# Shaping an antibody interface against amicyanin

The target was amicyanin from Rhodanobacter: MKKTMTLPNIRRYGMSCMTACLWLLSATFSVQASTPTQGVDISKMAFRPGDMTVKPGTKVTWTNRDQIPHTVTSKDKGGVLTSQGLDTGDSYSYTFTQPGDYVYFCTVHPFMIGVVHVRK

The starting binder was an antibody Fv: VH: EVQLVESGAEVKKPGASVKVSCKASGYNFNQGLLHWVRQAPGQRLEWMGWILPLLGVAKYSQKFQDRVTITRDTSASTAYMELSSLRSEDTAIYYCARGGGFLPPYEPPLNHEDIDYWGQGTLVTVSS VL: QSALTQPASVSGSPGQSITISCTGTSSVFGKHNALSWFQQHPGKAPKLMLYDGTNRFSGVSSRFSGSKSGNTASLTISGLQAEDEADYYCSSLASDPTVVFGGGTKLTVL

Folding the sequences together gives this model.
Amino acid sequence: MKKTMTLPNIRRYGMSCMTACLWLLSATFSVQASTPTQGVDISKMAFRPGDMTVKPGTKVTWTNRDQIPHTVTSKDKGGVLTSQGLDTGDSYSYTFTQPGDYVYFCTVHPFMIGVVHVRK
Amino acid sequence: EVQLVESGAEVKKPGASVKVSCKASGYNFNQGLLHWVRQAPGQRLEWMGWILPLLGVAKYSQKFQDRVTITRDTSASTAYMELSSLRSEDTAIYYCARGGGFLPPYEPPLNHEDIDYWGQGTLVTVSS
Amino acid sequence: QSALTQPASVSGSPGQSITISCTGTSSVFGKHNALSWFQQHPGKAPKLMLYDGTNRFSGVSSRFSGSKSGNTASLTISGLQAEDEADYYCSSLASDPTVVFGGGTKLTVL
């Protein structure tokens, strides 16, 4: 029966399979921009910079440049910043995803205070 | 303008306690350390301790740590220094003084450890 | 004894330059550089003159300058004036983070 061969093989075949594959391949080839990064140096008993503003998705890295240990610890109990003791050259990183103000300090030297403002 | 206003002069007997207050205005009270420094007549400045009002954490001079307590009331922008077991050699002027701010928003170039503004001083006289 | 040592007194004539020294240990100096200088006139609270070793506080005359070399800091007053007659203190943040004051220096202007 010749009529079944001409039924819309092209519509069903070309539209469903090729469109879905192309869109899936396009979605999988979407290159995410590299994660924005910012550095904070811990030196001379201070966070440098002590006040910074970043966009959501930014990874912040603290690096201890002092010869004495420091921490990066949220002011609020249960907060997201919870470093271990950082010896000279040690680093601690956190990626901020939620907008807000994140106040932190050094538990060894509590007058060392910083803030990260996360803003769109 | 930054101001630190201390409580009035006190006369005490040996063995008593004294509590001096320091009311801050003209800045964010949480921005930096608040220090207590005393000076006996004709003598040098002696640092007694600091408090960080934001956290309520205090650090004391080893000389005074057994007898001094530094506290604050953030709702009143006021710090307190209490010295117990008073002796005649505790006769002095007691100053409160602001450390420079490092809390955002902060005012460079000062760091939180620099003492910049002082109260008028509180005379405490200890006599029998 | 203070961990910061100052001369008990210095003197100078109007128009001269004088230097007041402040000597500490490496635990007080070489690690933090949070050194300040204060001027105190009789019956008044101390006034911040210099911070971080060399920086003048707001409103302080350029006649006041500071330097630091090793474990010694210096306050230099040029063009000495009668109103400079006062007590001068250095202070520093120690590493345990306590504050230390020097013994003070009485400056007399002759």

Numbering is sequential along each chain, and binder residues are labelled heavy or light. All structures and changes in binding described here were computed rather than measured.

The site centred on target Phe111, a loop residue surrounded by heavy Leu33, Trp50 and His112 and light Leu93 and Pro97. Nearby, CDR-H2 lay against target Lys75, Phe105, Pro110 and Ile113.

## The light chain loops

The first candidate changed light Pro97 to Asn in CDR-L3, a predicted improvement. Proline had rested against target His109 and Phe111. Asparagine kept the Phe111 contact and made a hydrogen bond to the backbone of target Val108, plausibly by supplying a donor that proline lacks. This became the current lead.

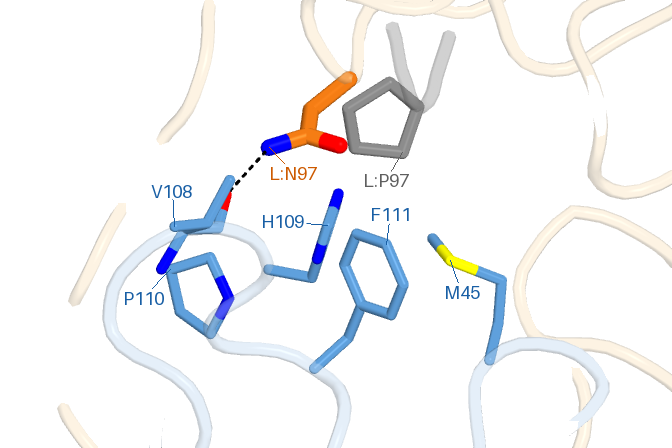
Light Pro97 to Asn near target Val108, His109 and Phe111, with the old side chain gray, the new one orange and target residues blue. Throughout, dashed lines are the polar contacts of just the one model drawn; some don't hold up in repeat predictions, and the text doesn't count them.

With light Gly30 to Ile in CDR-L1, predicted affinity fell sharply. Glycine had made no consistent target contact, and the variant could not be placed reliably. The loop may need glycine's small size or backbone freedom, so glycine stayed.

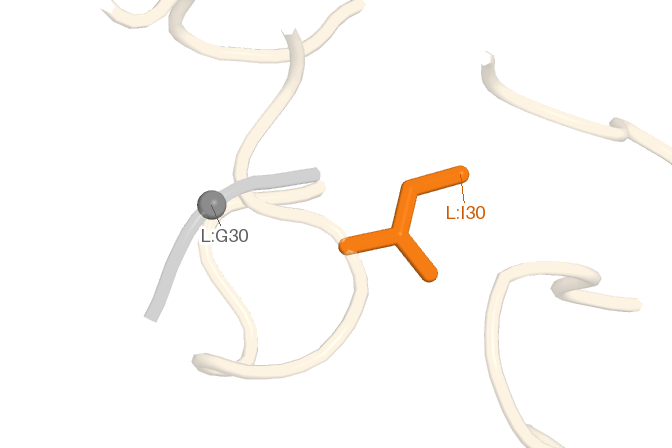
Light Gly30 to Ile, overlaid on the earlier pose, with no target residue close enough to draw.

## CDR-H2 and CDR-H3

Next came heavy Leu55 to Phe in CDR-H2, and the computed verdict was an impaired binder. Leucine had lain against target Lys75 and Phe105. A rigid aromatic ring may have been too bulky there, though the variant's pose was too uncertain to tell. Leucine was kept.

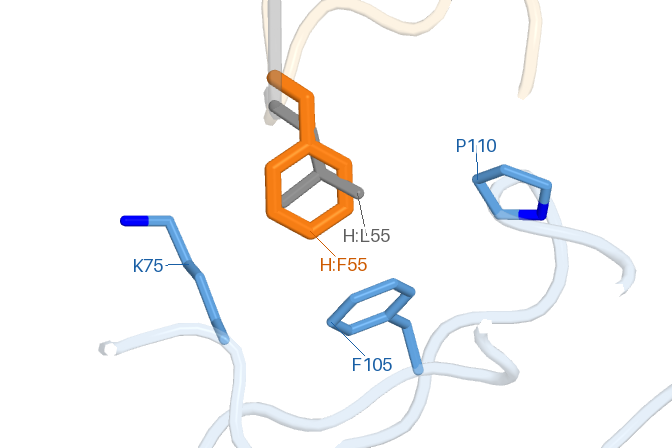
Heavy Leu55 to Phe beside target Lys75, Phe105 and Pro110.

Relative to the current lead, heavy Leu52 to Val with heavy Pro108 to Asp greatly strengthened the modelled association. In CDR-H2, the shorter valine traded target Pro110 and Ile113 for Phe111. In CDR-H3, aspartate only grazed target Arg48, where proline had made no lasting contact.

The binder also shifted, bringing heavy Leu55, Phe102 and Pro109 against target Pro110, Gly50 and Ala46, respectively. That reseating may explain the gain, but neither substitution could be credited alone. Both were carried forward.

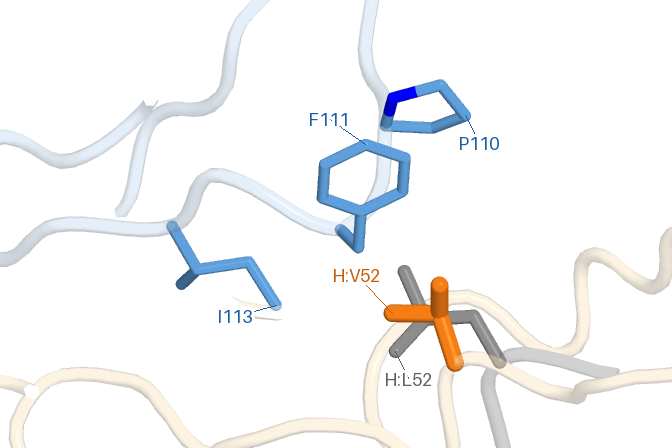
Heavy Leu52 to Val beside target Pro110, Phe111 and Ile113.

Changing heavy Val52 to Thr and heavy Asp108 to Leu gave a binder predicted to be far inferior to the current lead. Threonine still touched target Phe111, but put a hydroxyl where valine had a methyl, perhaps a poor trade beside a nonpolar ring. Leucine lost the marginal contact with target Arg48, along with the negative charge that could complement it. Either might have mattered, and both were dropped.

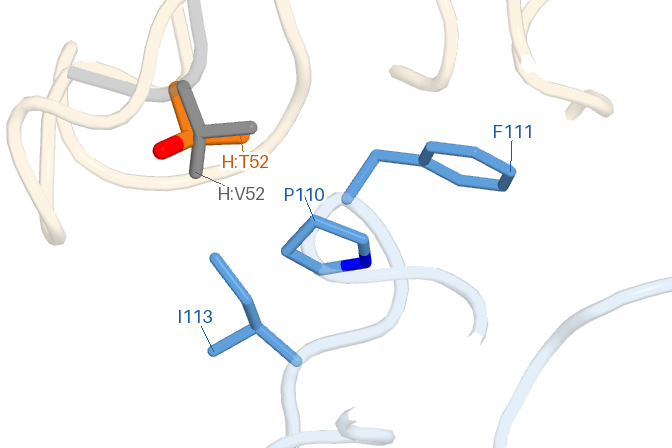
Heavy Val52 to Thr with target Pro110, Phe111 and Ile113.

## Both chains around target Phe111 and Lys44

After heavy His112 to Pro in CDR-H3 and light Ala34 to Leu in CDR-L1, computed affinity improved. Proline stayed against target Phe111 but gave up histidine's hydrogen bond to that residue's backbone and its contact with target Met112. Leucine reached target Lys44 and Met45, which alanine had not engaged, while heavy Asn111 gained a hydrogen bond to the target Lys44 backbone. The new contacts apparently outweighed the losses, and the pair joined the current lead.

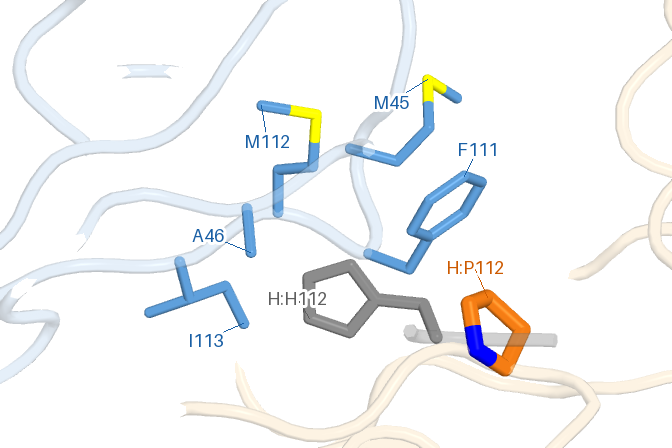
Heavy His112 to Pro near target Met45, Phe111 and Met112.

Heavy Leu55 to Met with light Leu93 to Val was a predicted setback. Methionine kept target Phe105 and exchanged target Pro110 for Lys75, while the CDR-L3 valine still met target Phe111. Methionine's flexibility or valine's shorter reach might have loosened the fit, but the contacts did not settle which. Neither was kept.

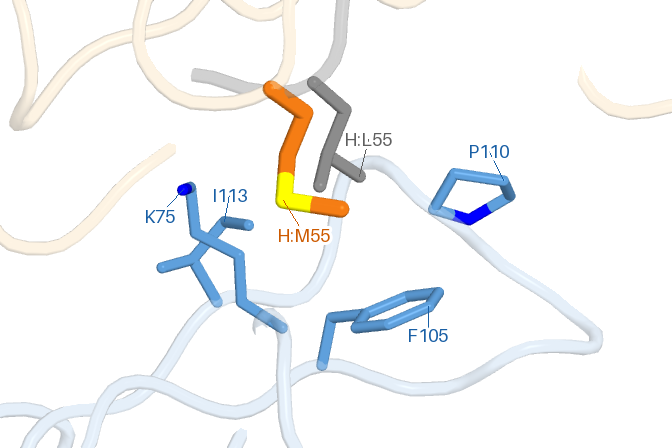
Heavy Leu55 to Met among target Lys75, Phe105, Pro110 and Ile113.

For the candidate combining heavy Leu55 to Pro and light Asp52 to Asn, expected affinity dropped steeply. No dependable pose emerged. Proline could have distorted CDR-H2 where leucine had covered target Phe105 and Pro110, and neutral asparagine could not reproduce the CDR-L2 aspartate's salt bridge to target Lys44. The current lead stood.

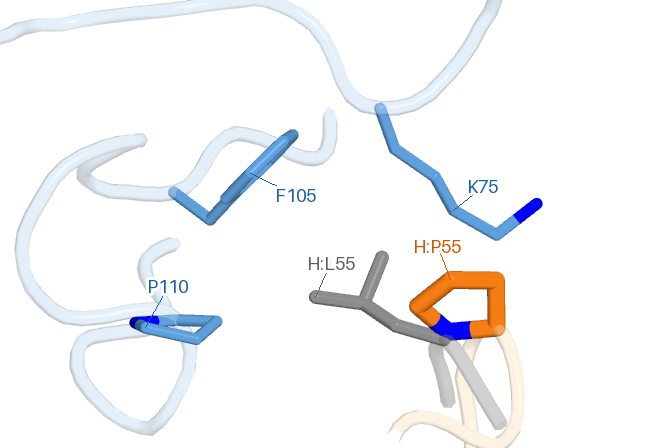
Heavy Leu55 to Pro, overlaid on the earlier pose, with target Lys75, Phe105 and Pro110.

Heavy Val52 to Gly followed, and the prediction was a badly impaired binder. Removing the side chain removed its contact with target Phe111, probably leaving a gap and a floppier loop. Valine remained.

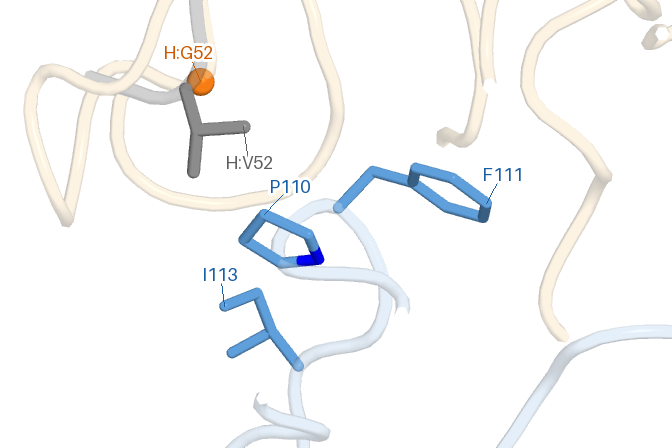
Heavy Val52 to Gly near target Pro110, Phe111 and Ile113.

Compared with the current lead, light Asn97 to Ala weakened the modelled association. Alanine still touched target Phe111 but lost the hydrogen bond to the target Val108 backbone, supporting the idea that this bond contributed. Asparagine was retained.

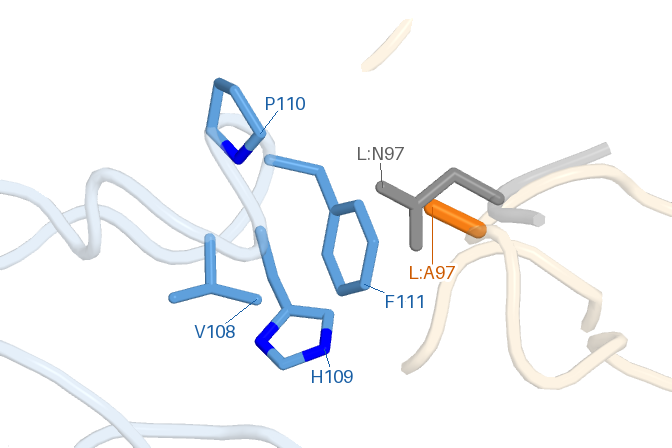
Light Asn97 to Ala beside target Val108, His109, Pro110 and Phe111.

Light Asp52 to Leu was predicted to leave the binder inferior to the current lead. The salt bridge to target Lys44 gave way to a glancing contact, suggesting that the lysine was better served by an opposite charge than by a hydrocarbon of similar shape. Aspartate stayed.

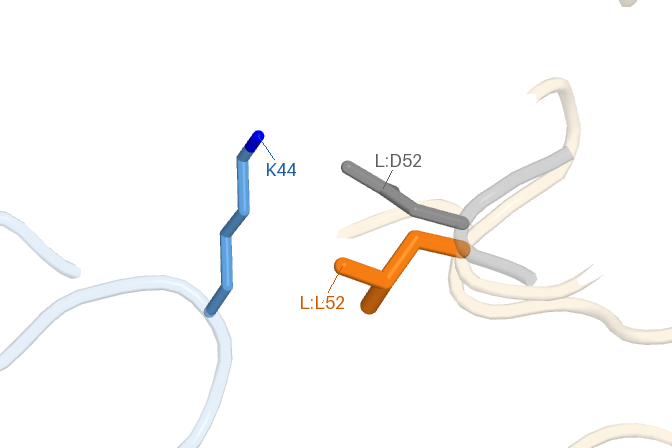
Light Asp52 to Leu beside target Lys44.

## The heavy chain loops around target Phe111 and Ile113

With heavy Phe102 to Gly in CDR-H3, predicted affinity improved over the current lead. By this stage, the phenylalanine had no persistent target contact. Glycine formed a backbone-to-backbone hydrogen bond with target Phe111, heavy Leu55 picked up target Lys75 and Ile113, and heavy Pro104 reached target Gly50. Shedding the ring probably let the loop settle closer. This candidate became the current lead.

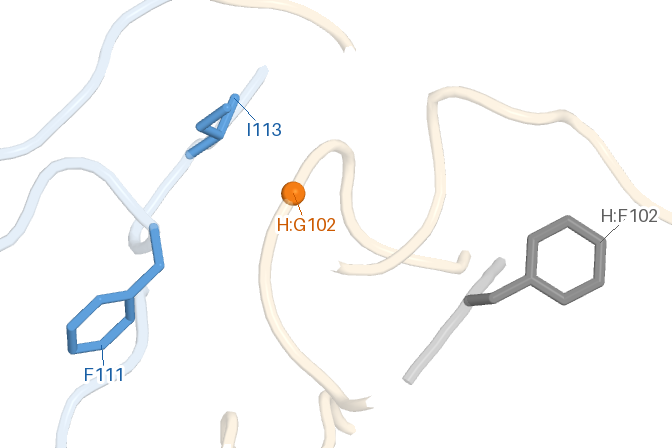
Heavy Phe102 to Gly, with the old binder overlaid on the new pose near target Phe111 and Ile113.

Heavy Pro112 to Ala amounted to a computed setback. Both residues touched target Phe111, but contacts changed elsewhere. Heavy Leu55 lost target Lys75 and Ile113, for example, while heavy Asp108 gained a salt bridge to target Arg48. This mixed picture offered no clear explanation, although proline's ring may have helped hold CDR-H3 in shape. Proline was kept.

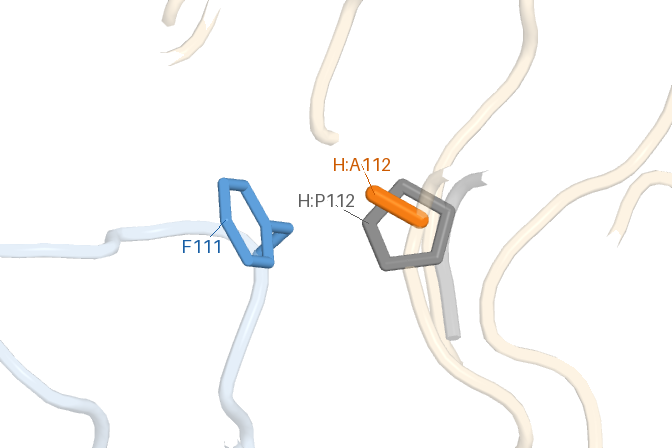
Heavy Pro112 to Ala beside target Phe111.

When heavy Leu54 to His was paired with heavy Pro105 to Gly, modelled affinity decreased greatly. In CDR-H2, histidine kept target Lys75 but swapped target Ile113 for Val103. In CDR-H3, glycine skimmed target Asp51 just as proline had. A more polar side chain on a hydrophobic patch, a looser loop, or both could have been responsible. Neither substitution went forward.

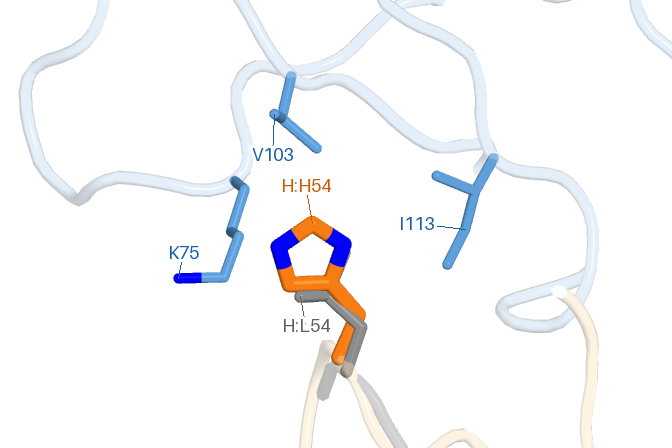
Heavy Leu54 to His with target Lys75, Val103 and Ile113.

Another candidate combined heavy Leu33 to Phe in CDR-H1 with heavy Asn111 to Ser in CDR-H3, and was predicted to be a much poorer binder. Phenylalanine still met target Phe111, and serine preserved the hydrogen bond to the target Lys44 backbone. However, the pose moved. Despite some new contacts, heavy Gly102 lost its backbone hydrogen bond, and heavy Pro104 left target Gly50 and Asp51. The larger ring may have crowded the site, though its effect was not isolated. The pair was discarded.

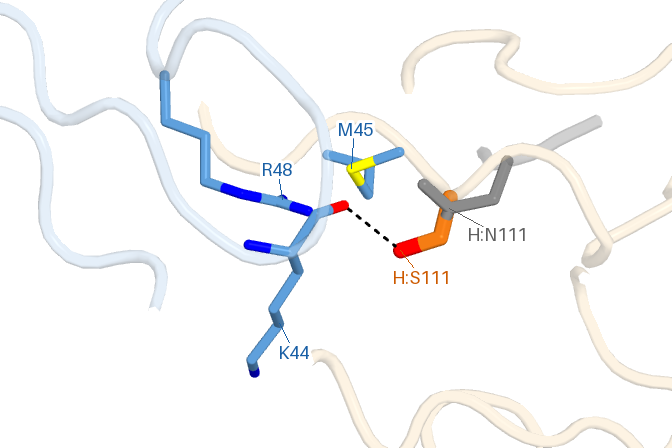
Heavy Asn111 to Ser near target Lys44, Met45 and Arg48.

## CDR-L3 and the target backbone

Relative to the current lead, light Asn97 to Lys greatly weakened the predicted association. Lysine kept both the hydrogen bond to target Val108 and the contact with target Phe111, and added target His109, so the contacts did not explain the loss. Confining a long, charged side chain there may have been costly. Asparagine stayed.

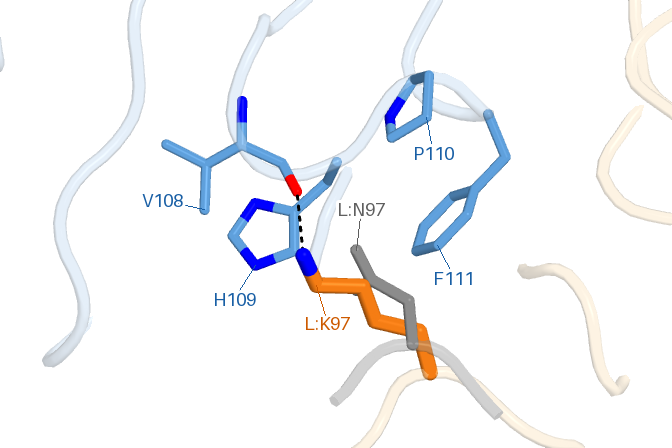
Light Asn97 to Lys beside target Val108, His109, Pro110 and Phe111.

## The whole interface

The best design overall was the candidate that introduced heavy Gly102: VH: EVQLVESGAEVKKPGASVKVSCKASGYNFNQGLLHWVRQAPGQRLEWMGWIVPLLGVAKYSQKFQDRVTITRDTSASTAYMELSSLRSEDTAIYYCARGGGGLPPYEDPLNPEDIDYWGQGTLVTVSS VL: QSALTQPASVSGSPGQSITISCTGTSSVFGKHNLLSWFQQHPGKAPKLMLYDGTNRFSGVSSRFSGSKSGNTASLTISGLQAEDEADYYCSSLASDNTVVFGGGTKLTVL

It also carried heavy Val52, Asp108 and Pro112 and light Leu34 and Asn97. It was predicted to bind far better than the starting design, with a confidently modelled interface.

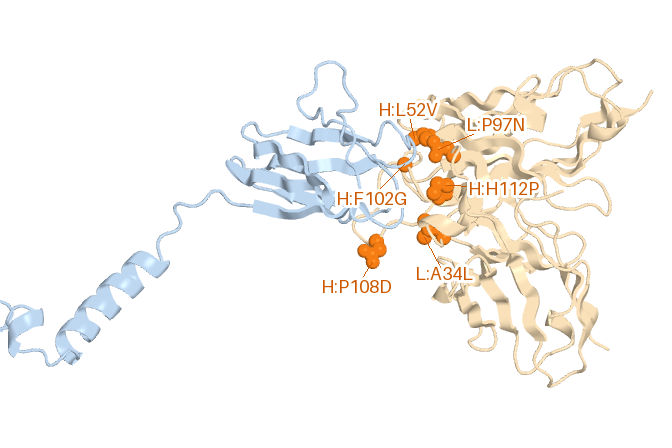
The final complex, with the target pale blue, the binder pale orange and side chains that differ from the start as orange spheres.

The predictions favored a snug, mostly nonpolar enclosure for target Phe111, built from heavy Leu33, Trp50, Val52 and Pro112 and light Leu93. Beside it, they favored aliphatic side chains at heavy 54 and 55, covering target Lys75, Phe105, Pro110 and Ile113, with heavy Pro104 and Pro109 extending onto the strands and light Leu34 meeting target Lys44 and Met45.

The preferred polar partners were specific: a neutral amide at light 97 for the target Val108 backbone, an acid at light 52 for target Lys44, and glycine at heavy 102 for the target Phe111 backbone. Heavy Asn111 added a hydrogen bond to the target Lys44 backbone.

Single substitutions argued against bulk at light 30, an aromatic ring at heavy 55, alanine or lysine at light 97, and removing the side chain at heavy 52, the proline at heavy 112 or the acid at light 52. Paired substitutions suggested, less firmly, avoiding polar residues at heavy 52 and 54 and extra bulk at heavy 33.